The binder covers a largely helical surface of an HTH MarR-type domain-containing protein from Bacillales. One patch combines glutamate and glutamine side chains with a phenylalanine beside a loop; another runs along the C-terminal helix and into the tail beyond it.

Target sequence: MHTAEFARLLDLIVKDYQTHMEEELAPTLTTSQLTVLELLEQQGNLKPSDLIPFLSTTPAAVTMLLDRMERGELIRRDRDENDRRNVWVSITDKGQSEVRRGIEVRNAYLSGVLNRISSHNQQLLVFLLGKISGTK

Starting nanobody (VHH): QVQLVESGGGLVQPGGSLRLSCAASGFTLRRLYNYWVRQAPGKGPEWLSHMEARNGNTKYTDSVKGRFTISRDNAKNTLYLQMNSLKPDDTAVYYCVAFLLGGFGYSYWGQGTQVTVSS

Folding the sequences together gives this model.
Amino acid sequence: MHTAEFARLLDLIVKDYQTHMEEELAPTLTTSQLTVLELLEQQGNLKPSDLIPFLSTTPAAVTMLLDRMERGELIRRDRDENDRRNVWVSITDKGQSEVRRGIEVRNAYLSGVLNRISSHNQQLLVFLLGKISGTK
Amino acid sequence: QVQLVESGGGLVQPGGSLRLSCAASGFTLRRLYNYWVRQAPGKGPEWLSHMEARNGNTKYTDSVKGRFTISRDNAKNTLYLQMNSLKPDDTAVYYCVAFLLGGFGYSYWGQGTQVTVSS
Repeated sequence: MHTAEFARLLDLIVKDYQTHMEEELAPTLTTSQLTVLELLEQQGNLKPSDLIPFLSTTPAAVTMLLDRMERGELIRRDRDENDRRNVWVSITDKGQSEVRRGIEVRNAYLSGVLNRISSHNQQLLVFLLGKISGTK
Repeated sequence: QVQLVESGGGLVQPGGSLRLSCAASGFTLRRLYNYWVRQAPGKGPEWLSHMEARNGNTKYTDSVKGRFTISRDNAKNTLYLQMNSLKPDDTAVYYCVAFLLGGFGYSYWGQGTQVTVSS
């Protein structure tokens, strides 16, 4: 059974990755803000409630995060034309530049880490991680 | 219930064609990146092709480029892999996979369908 060693390696890799991202994204972007921007770029405009599952947090925390992001001009919030109780979140030009930078930072880091192993083993690693992370 | 179900595998002669299907239920394929991955006997997995979320742009690995075509029918919520000019080296279990990039926690995997290319 490899559970203890897997736990140790997982914690190590995740912590190193998170530290790197925090350092390289600062001061203009946080990792939570990058998550929101990536979702908006991939999914299009979203309601604040759509973000809750992806951020694993409370509605109040999502509201505070969006307030900070709007003050930073990374997003806009507009009321729905047909139902003014609904608010739509969209990415700005500045937000698009910041998500692009954040993705480049992540890709540069992960490429460096993955280049420690062969292309064959990179494919195997991603395949196996996908299998254990997926739903049945 | 959330699932991906592959079908359309089987035995085919070299030079032949097959079309694999991957039907999704419980989520919308168009909102995710969609992949085909195969695993041949005695080899590691090979990520063959994908279709990007929303825009539908496609990418292929060199070993299948020009022979395989990924497509999606959004009305049926089904991903396809058209495989032409099949070779014995294409013998593998083929999986369909769907997820968001960026580690968002949605990752859906099919159970796989066997393709055997033999005389």

All structures and effects on binding described here are computed predictions, not measurements. Numbering is sequential along each chain and follows no antibody scheme.

At the start, binder framework residues Val37, Gln39, Pro45, Trp47, Tyr95 and Trp109 gather around target Phe127. CDR1 and CDR2 reach target Gln43, while CDR3 lies over target Phe54. Each design is made from, and compared with, the best so far, called the baseline.

## Design 1: L100Y and Y106I

The predicted affinity conferred by L100Y and Y106I, both in CDR3, roughly equals that of the baseline. Tyr100 keeps the leucine's contact with target Phe54 and also reaches target Gln43, whereas Ile106 loses the contact that Tyr106 made with that phenylalanine. Gain and loss may offset each other. The starting sequence remains the baseline.

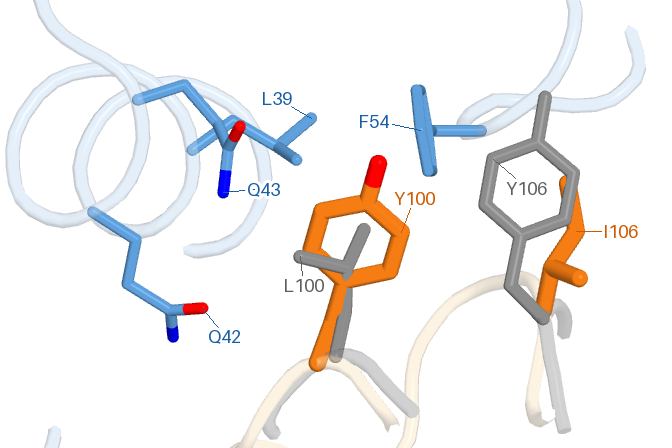
L100Y and Y106I beside target Gln43 and Phe54, with old side chains in gray, new ones in orange and target residues in blue. Dashes in these pictures mark polar contacts in a single prediction; the text goes by what most predictions agree on, which may be fewer bonds.

## Design 2: R31G, R54Q and F104Y

Predicted binding with R31G, R54Q and F104Y worsens. In the baseline, Arg31 of CDR1 and Arg54 of CDR2 hydrogen-bond to target Gln43, while Phe104 of CDR3 rests against target Thr35 and Phe54. The variant cannot be placed reliably. Removing both arginines may loosen the hold on the glutamine, although the added hydroxyl at 104 could also contribute.

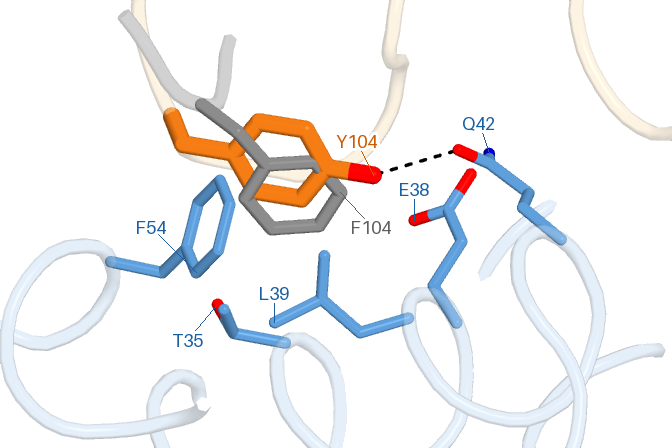
F104Y near target Thr35, Leu39 and Phe54.

## Design 3: F104R, Y106P and S107N

The affinity of the CDR3 variant F104R/Y106P/S107N is estimated to be higher than that of the baseline. Arg104 gives up target Thr35 but stays against target Phe54 and adds a hydrogen bond to target Ser56. Pro106 makes no lasting contact. Where Ser107 only grazed the C-terminal region, the longer Asn107 hydrogen-bonds to target Ser133 and the backbone of target Gly130.

Elsewhere, binder Tyr33 and Leu100 gain contact with target Gln42, and binder Tyr95 leaves target Phe127. The new polar bonds plausibly outweigh the lost aromatic packing, and all three changes are carried forward.

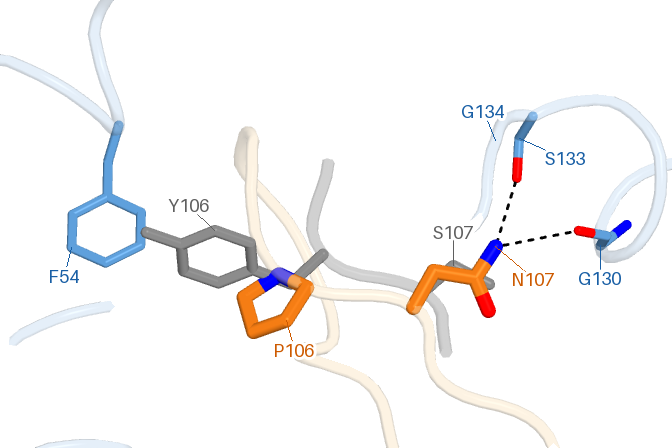
S107N and Y106P with target Phe54, Gly130, Ser133 and Gly134.

## Design 4: R31L and L101N

The R31L/L101N variant is expected to bind far less avidly than the new baseline. Leucine cannot reproduce the side-chain hydrogen bond from Arg31 to target Gln43. Leu101 of CDR3 bonded to target Gln42 through its backbone, which asparagine could do in principle, but no dependable arrangement emerges to show whether it does.

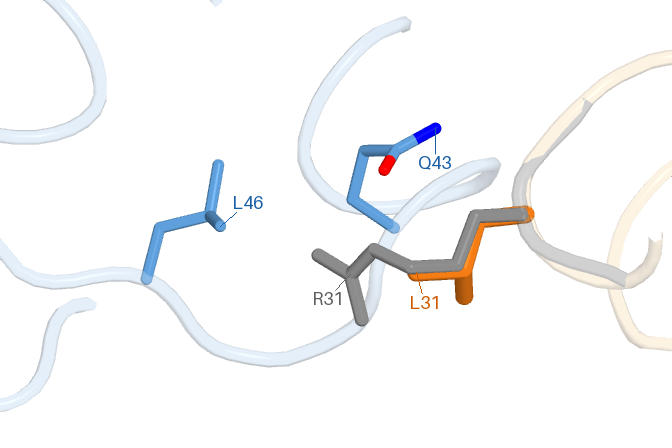
R31L laid onto the earlier design's pose, beside target Gln43 and Leu46.

## Design 5: R31N and G105F

R31N with G105F makes predicted binding much weaker. Asparagine is polar but may be too short to replace arginine against target Gln43. In CDR3, Gly105 only brushed target Phe54, and a bulky ring there could restrict the loop. The modelled placement is too uncertain to separate these possibilities.

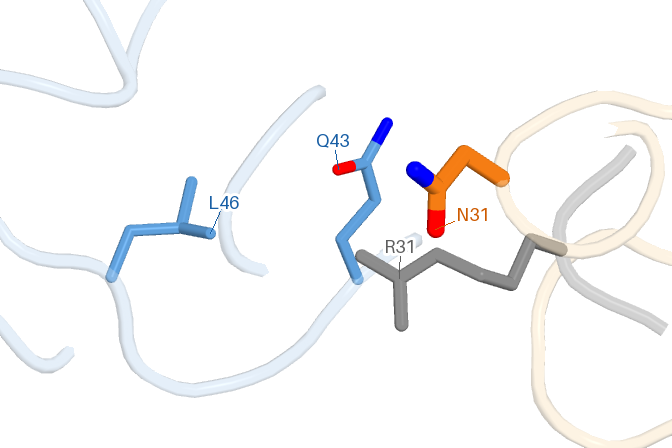
R31N beside target Gln43 and Leu46.

## Design 6: R54L and Y108E

The computed affinity conferred by R54L and Y108E trails far behind that of the baseline. Binder Arg54 there bonds to the backbone of target Glu41 and lies along target Gln42 to Gly44; a leucine side chain has no donor for that bond. Tyr108 of CDR3 only skimmed target Lys136. Glutamate might pair with that lysine, but the unresolved complex gives no evidence of it.

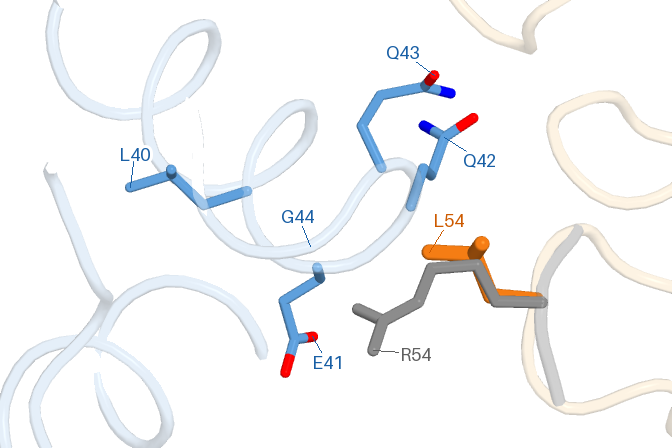
R54L laid onto the earlier design's pose, along target Leu40 to Gly44.

## Design 7: Y33H and N107R

Modelled binding with Y33H and N107R worsens sharply, and the new contacts cannot be read. Histidine offers a smaller ring where Tyr33 of CDR1 leaned on target Gln42. Arginine can donate hydrogen bonds, but may be too long for those Asn107 made with target Gly130 and Ser133.

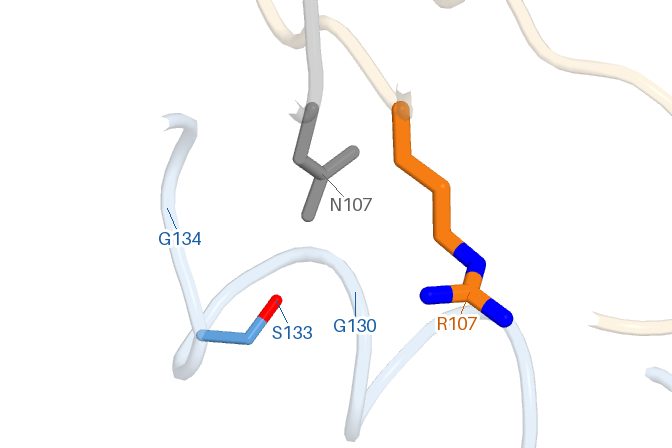
N107R near target Gly130, Ser133 and Gly134.

## Design 8: L101V and N107A

The L101V/N107A variant's affinity is estimated to be far lower than that of the baseline. Alanine removes the amide with which Asn107 engaged the end of the target's helix. Valine branches close to the backbone and may disturb the bond from position 101 to target Gln42. Neither idea can be checked against a trustworthy structure.

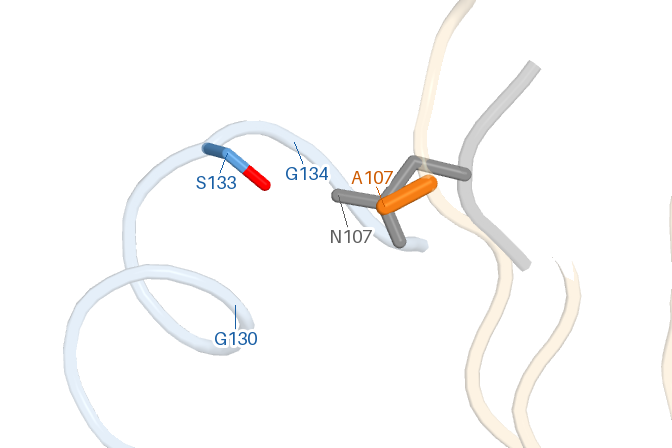
N107A near target Gly130, Ser133 and Gly134.

## Design 9: R54N and L101M

The R54N/L101M variant is predicted to bind about as well as the baseline. Asn54 preserves the bond to the backbone of target Glu41 and the packing against target Gln42, though it no longer covers target Gln43 and Gly44. Met101 keeps the backbone bond to target Gln42. A positive charge at binder position 54 thus seems dispensable. Neither change is adopted.

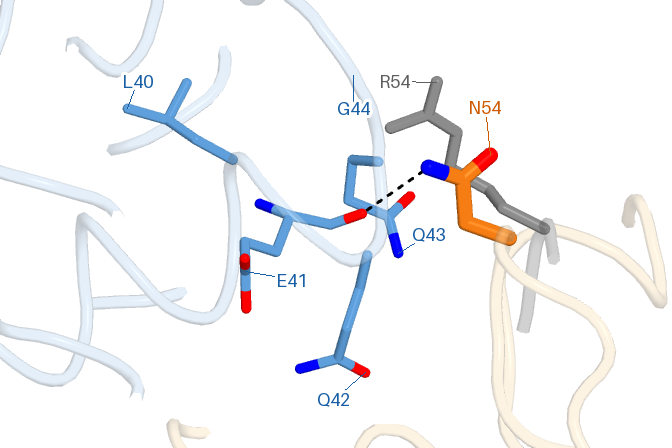
R54N along target Leu40 to Gly44.

## Design 10: G102A and R104F

G102A with R104F, both in CDR3, makes predicted binding much stronger. Gly102 scarcely reached target Glu38, whereas Ala102, with its added methyl, sits against target Glu38 and Leu39. The restored Phe104 loses the hydrogen bond to target Ser56 but spreads over target Phe54, Leu55 and Ser56, bonding backbone to backbone with the first. Binder Arg31 loses its packing against target Gln43.

A closer CDR3 fit probably explains the gain, though neither change can be credited alone. This design becomes the baseline.

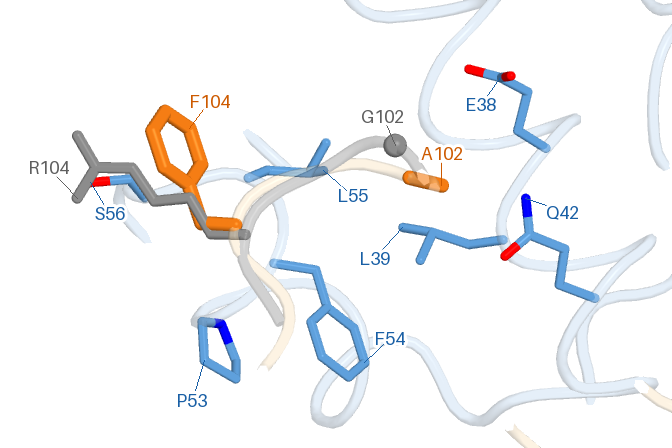
R104F and G102A with target Glu38, Leu39 and Pro53 to Ser56.

## Design 11: R54T and L100R

The predicted affinity conferred by R54T and L100R falls far short of the baseline's, and the binder finds no settled position. Leu100 lay among target Leu39, Gln43 and Phe54, a largely nonpolar setting that probably suits a charge poorly. Threonine at 54 may also fail to reach the backbone of target Glu41.

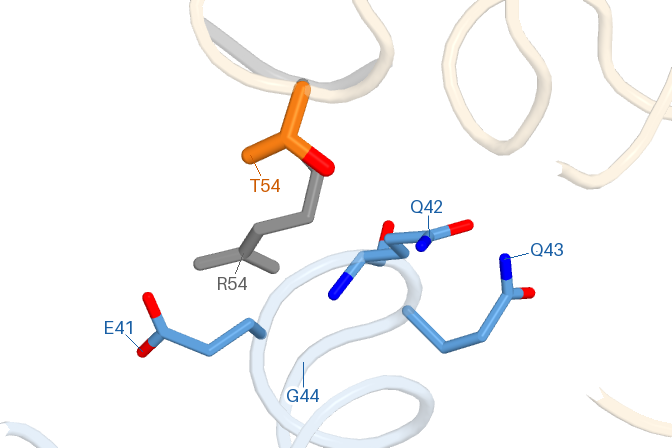
R54T laid onto the earlier design's pose, along target Glu41 to Gly44.

## Design 12: L100A and L101I

Computed binding with L100A and L101I worsens greatly. Ala100 loses target Leu39 and Gln43 and hardly meets target Phe54. Ile101 touches target Gln42 but lacks the former backbone bond. Binder Arg54 also loses its bond to target Glu41, and Asn107 its packing against target Gly134, suggesting that a poorly seated CDR3 disturbs distant contacts.

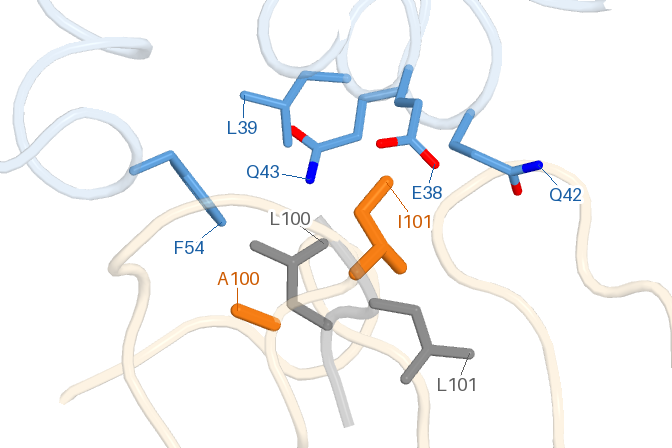
L100A and L101I with target Leu39, Gln42, Gln43 and Phe54.

## Design 13: P106V and N107Y

The P106V/N107Y variant's affinity is estimated to lie far below that of the baseline. There, Asn107 hydrogen-bonds to target Ser133, rests on target Gly134 and pairs its backbone with that of target Thr135. Tyrosine may be too bulky for this arrangement. Pro106 had little contact with target Phe54 but may have shaped the loop. The variant's own geometry is uncertain.

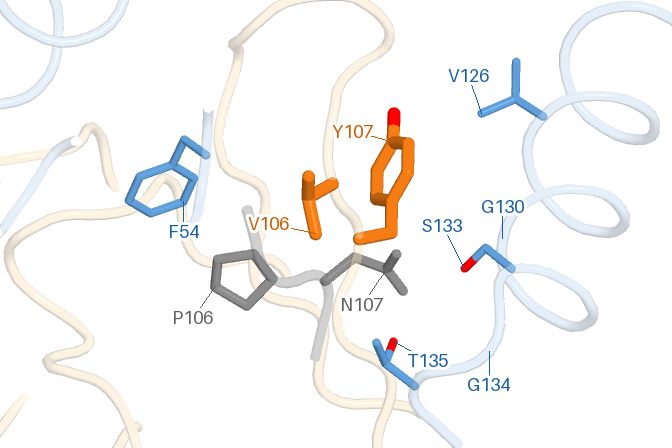
N107Y and P106V with target Phe54 and Ser133 to Thr135.

## Design 14: L100V and G103Y

The L100V/G103Y variant is expected to bind much less avidly than the baseline. Valine shortens the side chain that spanned target Leu39, Gln43 and Phe54. Tyrosine adds a large ring where Gly103 of CDR3 just grazed target Thr35 and Phe54. Lost reach and crowding are both plausible, but no reliable placement confirms either.

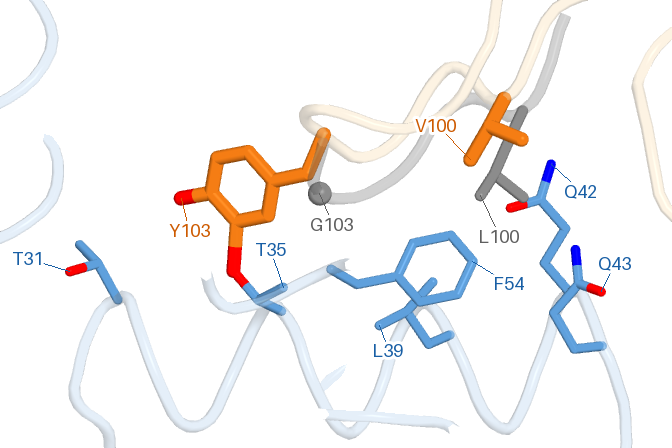
L100V and G103Y with target Thr35, Leu39, Gln43 and Phe54.

## Design 15: A102R and N107H

A102R with N107H makes modelled binding far weaker and leaves the complex poorly defined. Although target Glu38 offers an opposite charge, arginine may not fit where Ala102 met it and target Leu39. Histidine's ring may likewise fail to match the bonding geometry of Asn107 at target Ser133.

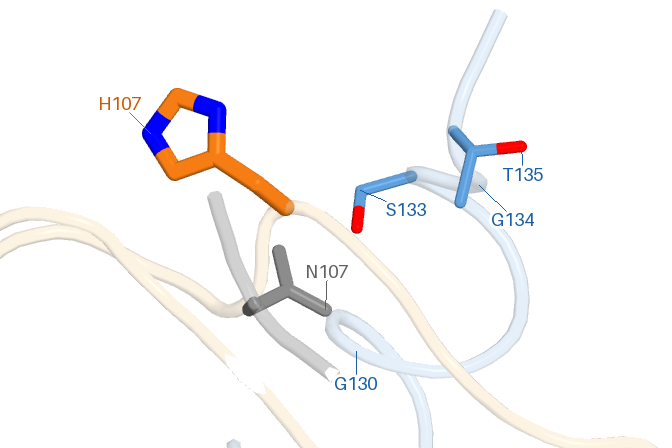
N107H near target Gly130 and Ser133 to Thr135.

## Design 16: L101I and G103T

The predicted affinity conferred by L101I and G103T trails the baseline's by a wide margin. Thr103 gains packing against target Thr35, as does Arg31 against target Gln43, but Ile101 loses the backbone bond to target Gln42. Binder Leu100 leaves target Leu39, and Phe104 loses both its backbone bond and its packing with target Phe54. The β-branched side chains may distort the loop.

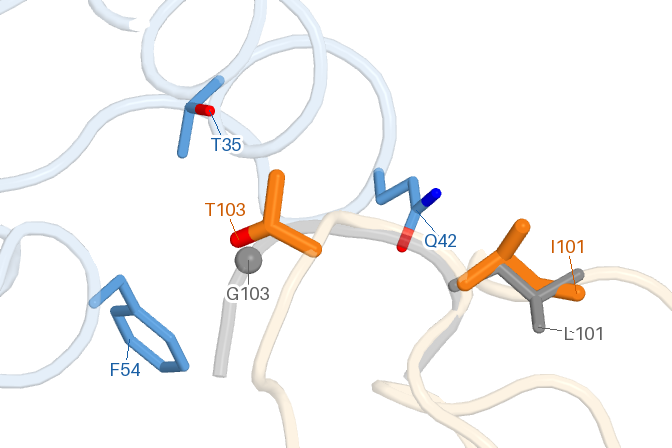
G103T and L101I with target Thr35, Gln42 and Phe54.

## Design 17: R31S, R54T and N107T

Predicted binding with R31S, R54T and N107T worsens severely. The replaced residues, one in each CDR, hydrogen-bonded respectively to target Gln43, target Glu41, and target Ser133 and Thr135. Short hydroxyl side chains may keep polarity without the necessary reach, although their contacts cannot be established.

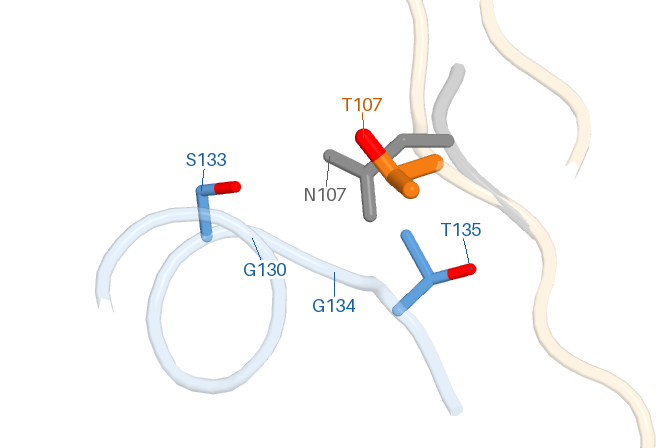
N107T near target Gly130 and Ser133 to Thr135.

## Design 18: L100M and F104R

The L100M/F104R variant's affinity is estimated to be higher than that of the baseline. Met100 holds target Gln43 and Phe54 but not target Leu39. Arg104 exchanges the ring's packing for a hydrogen bond to target Ser56 while keeping the backbone bond to target Phe54, a combination that may account for the gain. Binder Arg31 regains its packing against target Gln43, and Leu101 loses its bond to target Gln42, so that bond appears inessential. Both changes are kept.

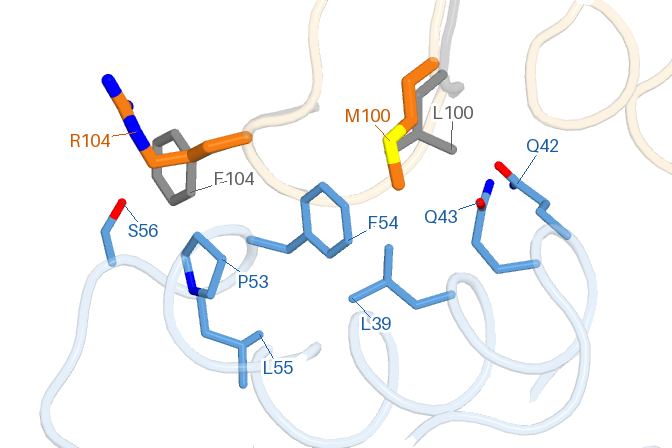
F104R and L100M with target Leu39, Gln43, Phe54 and Ser56.

## The resulting interface

Design 18 is the best overall, carrying L100M, G102A, F104R, Y106P and S107N. Its interface is modelled with confidence, and it is predicted to bind far better than the starting nanobody.

Final sequence: QVQLVESGGGLVQPGGSLRLSCAASGFTLRRLYNYWVRQAPGKGPEWLSHMEARNGNTKYTDSVKGRFTISRDNAKNTLYLQMNSLKPDDTAVYYCVAFMLAGRGPNYWGQGTQVTVSS

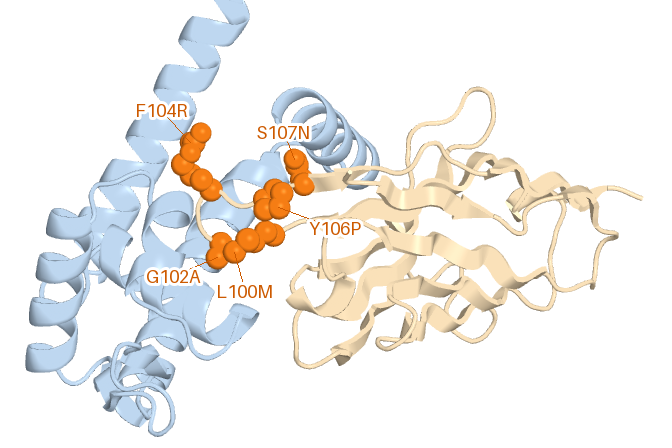
The whole final complex, with the target pale blue, the binder pale orange and side chains that differ from the start as orange spheres.

The predictions favor a binder that engages both patches, though changes always came in groups and individual preferences are inferences. On the C-terminal helix, the hydrophobic framework residues Val37, Pro45, Trp47 and Trp109, never varied, surround target Phe127. Next to them, the compact amide of Asn107 suits target Ser133 and the tail; every design replacing it fares far worse.

On the other patch, the predictions favor Arg31 against target Gln43, Tyr33 against target Gln42, and arginine or asparagine at binder position 54 to bond with the backbone of target Glu41. CDR3 does best with leucine or methionine at 100 against target Phe54, a small alanine at 102 against target Glu38 and Leu39, and arginine or phenylalanine at 104 with its backbone paired to target Phe54. They argue against short or charged residues at 100, β-branching or asparagine at 101, arginine at 102, and added bulk at Gly103 or Gly105.